Researcher: The target is an Hpt domain-containing protein from an Actinomycetes bacterium.

Target sequence: MFIAQNKNATGGGDGAGPLENDLGPEVYRELLTDFLSHLTSQLAAIKDAAATGDVPAARRMAHQIKGTALSFGAVHLDELADRLLRLDPDEGELLRLCAGDVEEEVGQLQAD

Starting minibinder sequence: SPERERLLESLEERTERLERSIRRRRRRERRALESGDLDLASGIFRLLMSLHRLLASTERIYEAVEAA

Predicted complex (target, then binder):
């Protein structure tokens, strides 16, 4: 019997695990600062997309977020990005709700 | 001095870890490009630029310590 037991199987590819484990806390904090700063810009783009019902623009940002989120252990943010990717173009109301969830999560990450 | 040698070894270890992390993310970027996912690749590329900046900084420190 094979039991999948660790979060690495759900998040990253083989070589894309959390950076803190790879690099240690000093180097990681510098990268984390850059990540959080860029995430503010990505959130602004998602909120603009929500205001205009532009699901494709939100999905593009979601793909970008998935490029880095799990490297920084942002598992819930990665889950929210997946929710954005599942939206149909006519689901602007769901986009607005998910954008609110993303905004709340970004605020929590920045408070840490 | 023993302290200098320990610092040089620590910088070498940091370099090796940065290089491995860069290779892993570069493979992810290549796969994203091959699948046509340009936005995913863009997110990975931004991280690669930060890692390369840190690698360059680490190499400069190593050279300064080695020359002292």
């Amino acid at each position: 019997m094979f039991i999948a037991q660790n979060k690495n199987a759900t998040g990253g590819g083989d070589g894309a695990g959390p950076l803190e484990n790879d690099l240690g806390p000093e180097v990681y904090r510098e990268l984390l600062t850059d990540f959080l700063s860029h995430l503010t810009s990505q959130l602004a783009a998602i909120k603009d997309a929500a205001a205009t019902g532009d699901v494709p623009a939100a999905r593009r940002m979601a793909h970008q977020i998935k490029g880095t989120a799990l490297s920084f252990g942002a598992v819930h943010l990665d889950e929210l990005a997946d929710r954005l990717l599942r939206l149909d173009p006519d689901e602007g109301e769901l986009l607005r709700l998910c954008a609110g969830d993303v905004e709340e999560e970004v605020g929590q990450l920045q408070a840490d | 001095s023993p302290e200098r040698e320990r610092l040089l070894e620590s910088l070498e270890e940091r370099t090796e870890r940065l290089e491995r992390s860069i290779r892993r993310r570069r493979r992810r970027e290549r796969r994203a490009l091959e699948s046509g996912d340009l936005d995913l690749a863009s997110g990975i590329f931004r991280l690669l630029m930060s890692l390369h900046r840190l690698l360059a900084s680490t190499e400069r420190i190593y050279e300064a310590v080695e020359a002292a």

Modeller: All structures and binding outcomes here are computed predictions, not measurements.

Researcher: What happens when a trial changes the binder's arginine 24 to leucine and leucine 51 to tryptophan?

Modeller: Predicted affinity falls, so the starting design stays. In the binder's first helix, Arg24 forms a salt bridge with target Asp22, which leucine cannot do. In its second helix, Leu51 rests against target Leu31, where tryptophan may be too bulky. The variant has no reliable placement, and either replacement could be responsible.

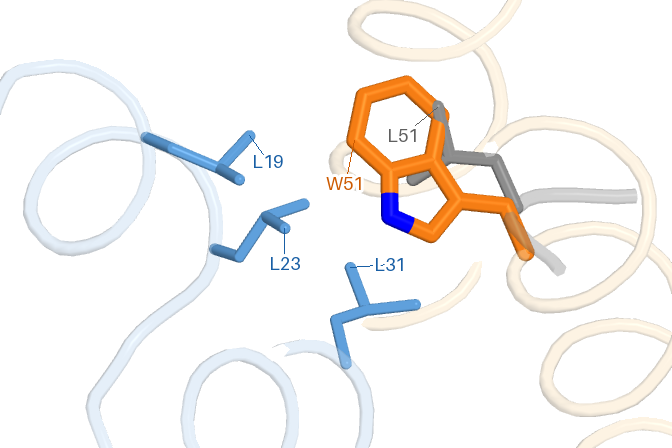
Binder leucine 51 to tryptophan, with the old side chain gray, the new one orange, and target Leu19, Leu23 and Leu31 blue. These views use one predicted model apiece and draw its polar contacts as dashes; a bond that most other predictions lack is treated as absent in the text.

Researcher: What about arginine 25 to asparagine with glycine 43 to serine?

Modeller: That pair underperforms the start in silico and is dropped. Binder Arg25, in the first helix, touches target Ala16 and Leu19, pairs with Asp22, and hydrogen-bonds to Ser71 and the Gly17 backbone. Second-helix Gly43 grazes target Gln64 and Thr68. Shortening one residue or enlarging the other might hurt, but the new contacts are uncertain.

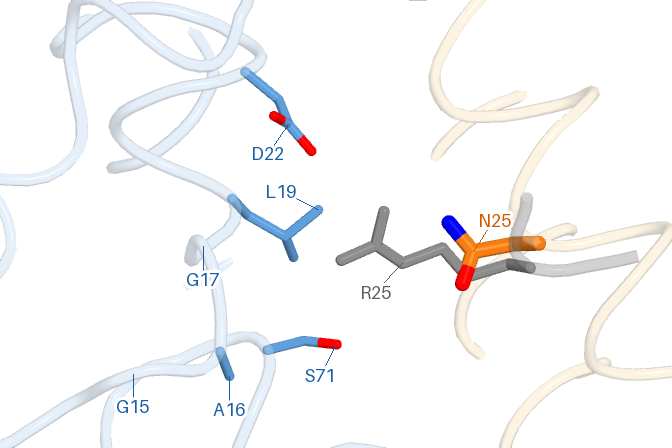
Binder arginine 25 to asparagine, with target Ala16, Gly17, Leu19, Asp22 and Ser71.

Researcher: And arginine 24 to methionine with leucine 51 to arginine?

Modeller: This is predicted to bind far worse than the start, which remains the running best. Methionine cannot keep the salt bridge to target Asp22, and arginine brings a charge to a hydrophobic contact with target Leu31. Burying that charge could be costly, though there is no dependable complex to show it.

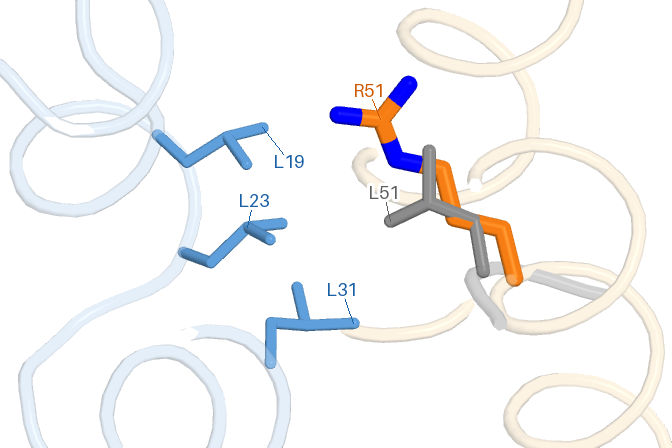
Binder leucine 51 to arginine, overlaid on the earlier pose beside target Leu19, Leu23 and Leu31.

Researcher: How does serine 21 to aspartate fare alone?

Modeller: Predicted affinity falls sharply, and the replacement is discarded. Binder Ser21, in the first helix, only brushes target Leu19 and Leu23. The variant cannot be placed with confidence, but a negative charge plausibly suits neither those leucines nor nearby target Asp22.

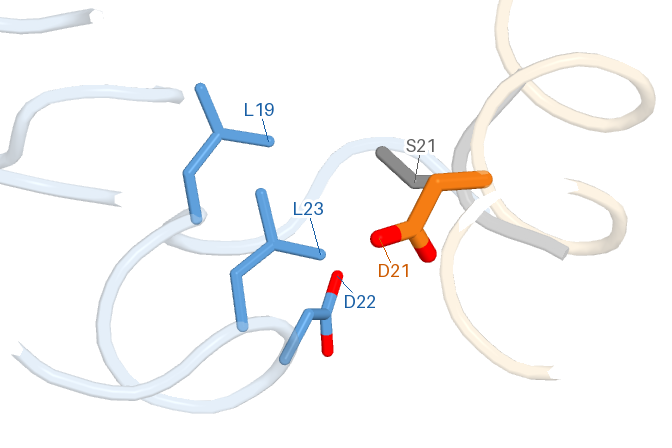
Binder serine 21 to aspartate, overlaid on the earlier pose beside target Leu19, Asp22 and Leu23.

Researcher: What about serine 21 to glutamine with leucine 40 to phenylalanine?

Modeller: Predicted affinity rises sharply, making this the running best. Where serine hardly reaches, binder Gln21 lies against target Leu19, Asp22 and Leu23 and hydrogen-bonds to Asp22. In the second helix, Phe40 keeps leucine's contact with target Lys66 and adds Gly67. Binder Arg20 also takes over from Arg24 and Arg25 in pairing with target Asp22. A longer, neutral amide seems to suit position 21, but the two replacements' contributions cannot be separated here.

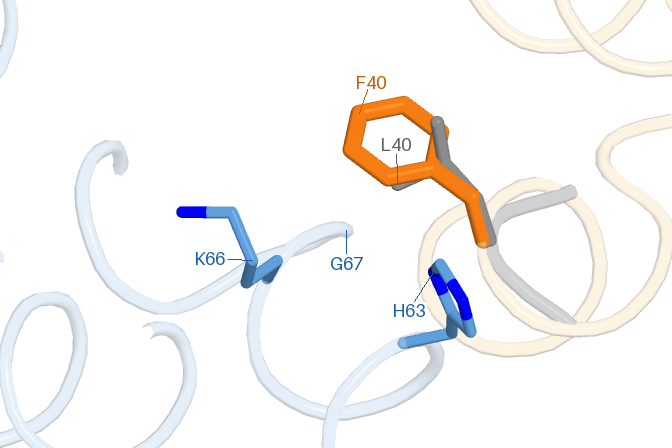
Binder leucine 40 to phenylalanine, with target His63, Lys66 and Gly67.

Researcher: From there, what do phenylalanine 40 to tryptophan and arginine 53 to lysine do?

Modeller: The variant underperforms by a wide margin in silico, so neither is kept. Binder Trp40 still meets target Lys66 and Gly67 and adds Lys7, while second-helix Lys53 preserves arginine's salt bridge to target Asp34. Binder Asp39 even gains a hydrogen bond to target Gln64. These contacts do not explain the loss.

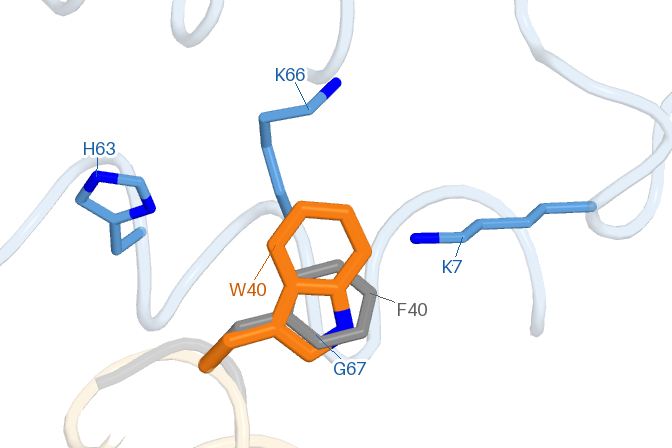
Binder phenylalanine 40 to tryptophan, with target Lys7, His63, Lys66 and Gly67.

Researcher: And leucine 54 to valine?

Modeller: It is predicted to bind better and joins the running best. In the binder's second helix, Leu54 sits against target Glu30 and Leu31, whereas Val54 sits against Val27 and Glu30. A shorter hydrophobic side chain may fit this stretch of target helix more comfortably.

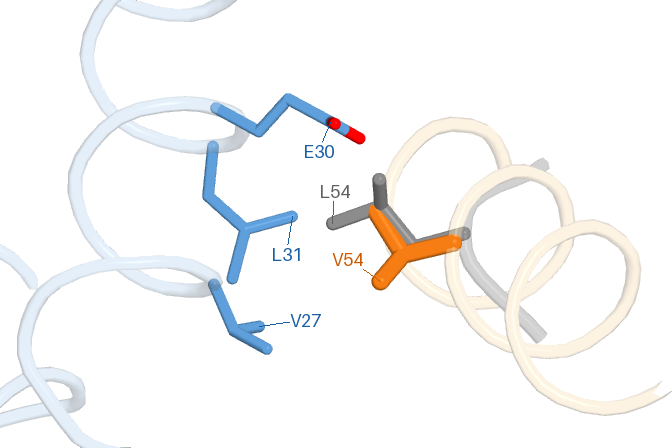
Binder leucine 54 to valine, with target Val27, Glu30 and Leu31.

Researcher: What comes of arginine 17 to glutamine with phenylalanine 40 to alanine?

Modeller: Predicted affinity falls steeply, and the running best stands. Binder Arg17, in the first helix, holds target Asp22 through a salt bridge and a hydrogen bond to its backbone. Glutamine lacks the charge, and alanine lacks the ring that covers target Lys66 and Gly67. Either loss may matter, but no trustworthy arrangement emerges.

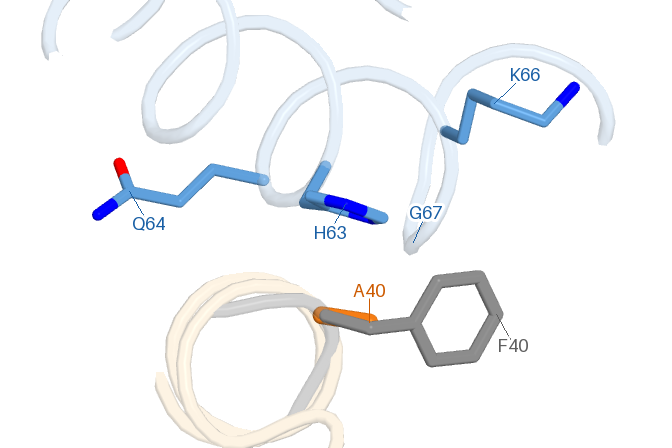
Binder phenylalanine 40 to alanine, with target His63, Gln64, Lys66 and Gly67.

Researcher: How about leucine 18 to glutamine and arginine 53 to histidine?

Modeller: The pair is predicted to bind much worse and is set aside. First-helix Leu18 contacts target Leu23, and binder Arg53 pairs with target Glu30 and Asp34. The new geometry is unresolved, but glutamine presumably weakens the hydrophobic contact, and the shorter, mostly neutral histidine is poorly equipped for those salt bridges.

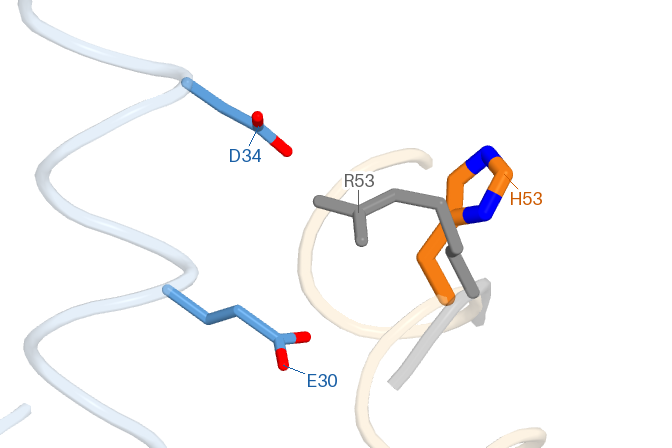
Binder arginine 53 to histidine, overlaid on the earlier pose beside target Glu30 and Asp34.

Researcher: And leucine 47 to valine with valine 54 to asparagine?

Modeller: In silico this greatly underperforms the running best, which stays. Second-helix Leu47 nestles against target Leu19 and Phe72, which valine may struggle to reach. Asparagine puts a polar group where binder Val54 meets target Val27 and Glu30. Poorer packing is only an inference, since the variant lacks a convincing docked position.

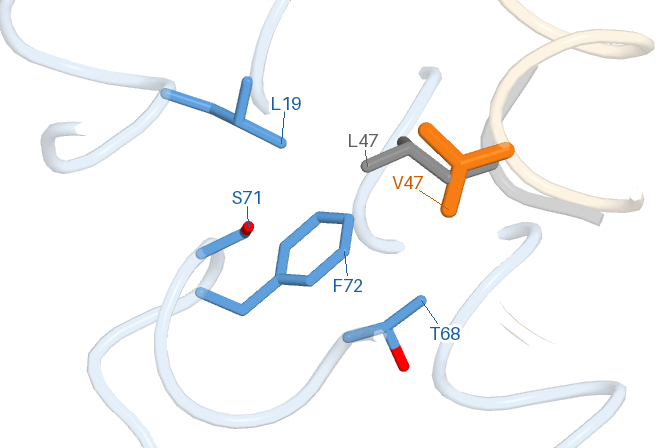
Binder leucine 47 to valine, overlaid on the earlier pose beside target Leu19, Thr68, Ser71 and Phe72.

Researcher: What does aspartate 39 to arginine do?

Modeller: Predicted affinity falls a long way, so aspartate is retained. Binder Asp39, early in the second helix, lies against target Arg60. Arg39 touches target Arg60 and His63, but brings two positive charges close together, and the binder shifts on the target. Repulsion is the likely cause.

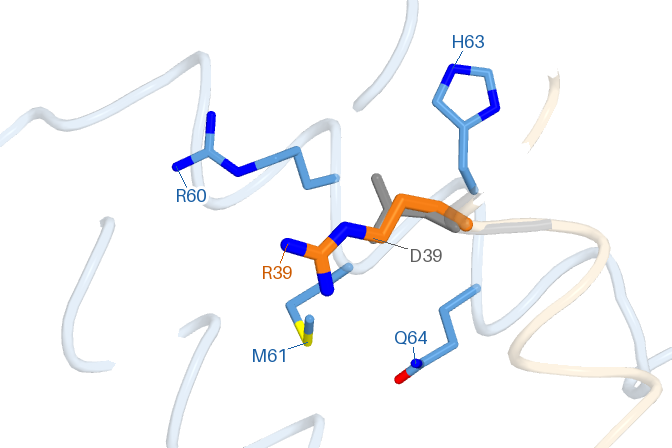
Binder aspartate 39 to arginine, with target Arg60, Met61, His63 and Gln64.

Researcher: What about leucine 18 to glutamate with arginine 25 to phenylalanine?

Modeller: This variant is predicted to bind far worse and is not kept. Binder Glu18 only skims target Leu23 and Val27, giving up leucine's packing against Leu23. Binder Phe25 trades a hydrogen bond to target Ser71 for packing against Leu19 and Ser71, and binder Arg24 replaces Arg20 opposite target Asp22. A charge beside a hydrophobic patch is a plausible culprit, though this trial does not isolate it.

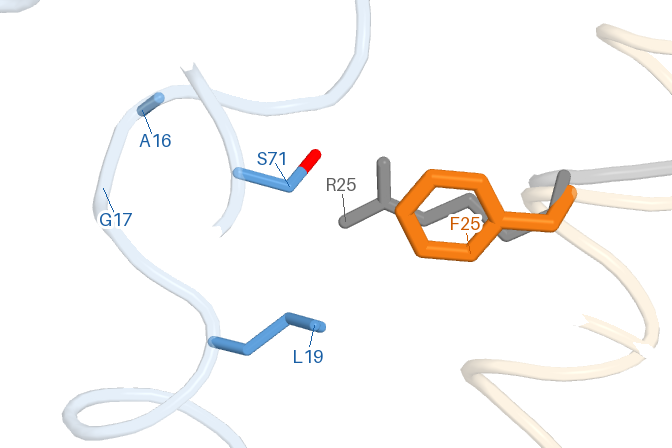
Binder arginine 25 to phenylalanine, with target Ala16, Gly17, Leu19 and Ser71.

Researcher: And arginine 25 to threonine with valine 54 to leucine?

Modeller: Predicted affinity is about level, so the running best holds. Binder Thr25 loses the hydrogen bond to target Ser71 and finds no lasting partner, while Leu54 returns to target Glu30 and Leu31. Elsewhere, binder Gln21 loses its hydrogen bond to target Asp22, and binder Arg28 gains one to the target's Gly67 backbone. Since valine alone is favored over leucine, opposing effects may cancel here.

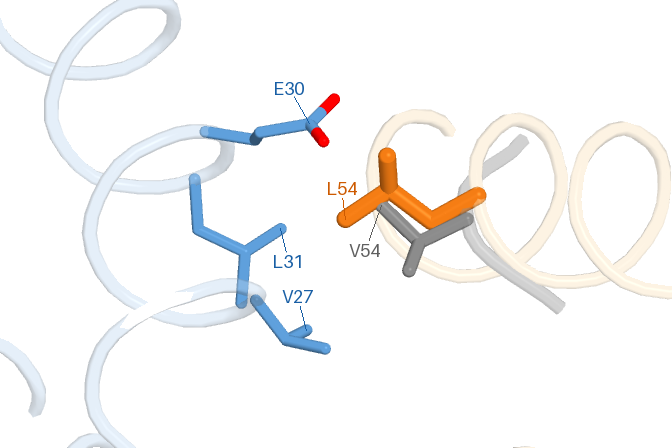
Binder valine 54 to leucine, with target Val27, Glu30 and Leu31.

Researcher: How do arginine 25 to histidine and arginine 46 to tryptophan fare?

Modeller: Together they outperform the running best in silico, and both are carried forward. Second-helix Arg46 contacts target His38, whereas Trp46 spreads across target Asp34, Phe35, His38 and Thr68. Binder His25 gives up the hydrogen bond to target Ser71, only grazing it and Leu19. Nearby, binder Leu47 leaves target Leu19, and Val54 moves from target Val27 to Leu31. The broad aromatic ring could explain the gain, but neither replacement is tested alone.

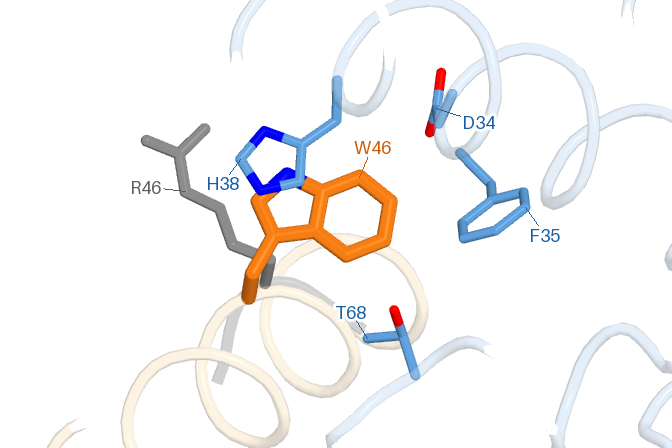
Binder arginine 46 to tryptophan, with target Asp34, Phe35, His38 and Thr68.

Researcher: What about aspartate 37 to asparagine?

Modeller: It is predicted to bind about equally well and is not adopted. Asp37, in the binder's loop, has no consistent contact in the running best, and Asn37 just brushes target His63. The charge seems to matter little at this edge of the interface.

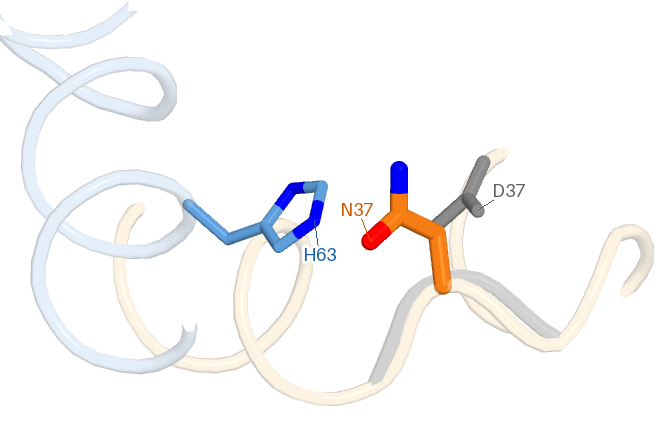
Binder aspartate 37 to asparagine, with target His63.

Researcher: And phenylalanine 40 to lysine?

Modeller: Predicted affinity hardly moves, so phenylalanine stays. Binder Lys40 lies against the same target residues, Lys66 and Gly67. Binder Asp37 gains a hydrogen bond and packing with target His63, while Trp46 loses touch with target Thr68. Lysine's long hydrocarbon stem may stand in for the ring.

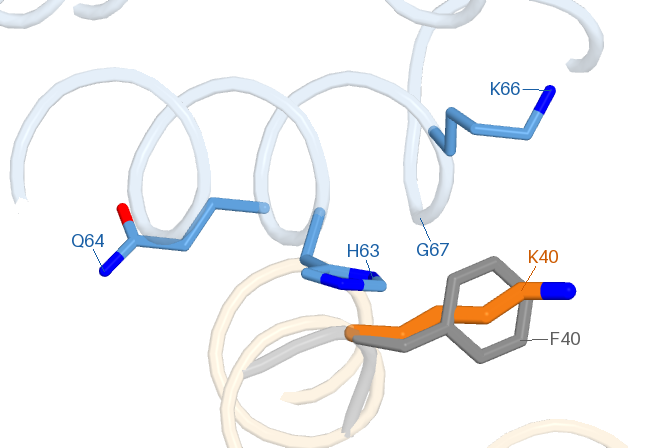
Binder phenylalanine 40 to lysine, with target His63, Gln64, Lys66 and Gly67.

Researcher: What happens with arginine 20 to tyrosine and arginine 27 to glutamine?

Modeller: The variant roughly matches the running best in silico and does not replace it. Both positions are in the binder's first helix. Tyr20 loses arginine's salt bridge to target Asp22 without finding another partner, and position 27 makes no lasting contact either way. That bridge appears dispensable, perhaps because binder Arg17 and Gln21 also engage Asp22.

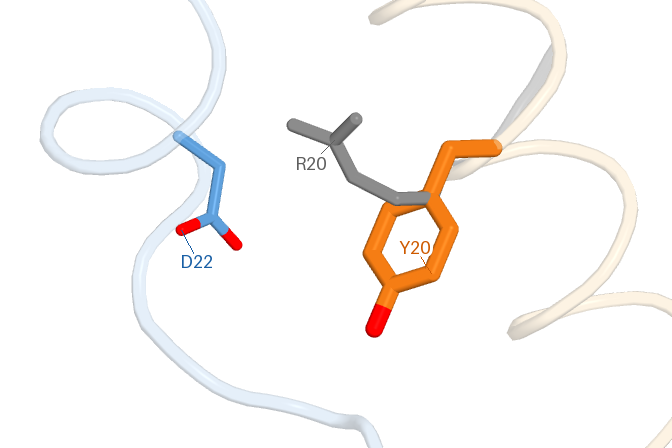
Binder arginine 20 to tyrosine, with target Asp22.

Researcher: Which design is best overall?

Modeller: It combines serine 21 to glutamine, arginine 25 to histidine, leucine 40 to phenylalanine, arginine 46 to tryptophan and leucine 54 to valine. It is predicted to bind far better than the start, with a confidently modelled interface.

Final sequence: SPERERLLESLEERTERLERQIRRHRRRERRALESGDLDFASGIFWLLMSLHRVLASTERIYEAVEAA

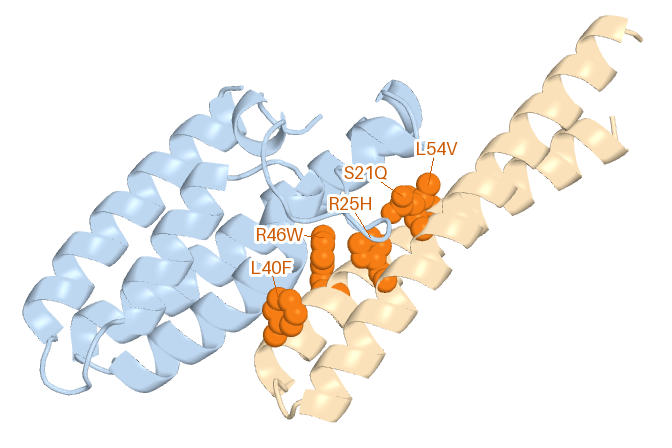
The whole final complex, with the target pale blue, the binder pale orange, and side chains that differ from the start as orange spheres.

Researcher: What does this target want from a binder?

Modeller: On the binder's first helix, the predictions favor hydrophobic Leu18 against target Leu23, with Arg17 and the long, neutral Gln21 offering hydrogen bonds to target Asp22.

On the second helix, they favor a hydrophobic face: broad, aromatic Trp46 over target Phe35 and His38, Leu47 against target Phe72, and Leu51 and compact Val54 against target Leu31. Binder position 40 covers target Lys66 and Gly67, where phenylalanine and lysine serve about equally. Complementary charges flank this face, with binder Asp39 beside target Arg60 and binder Arg53 paired with target Asp34.

The clearest things to avoid are aspartate at binder position 21 and arginine at 39, each of which sharply lowers predicted affinity alone, probably by bringing like charges together. The predictions also argue against polar residues at 18, tryptophan or arginine at 51, a shorter side chain at 47 and lysine or histidine at 53, though less firmly, because those replacements appear only in pairs.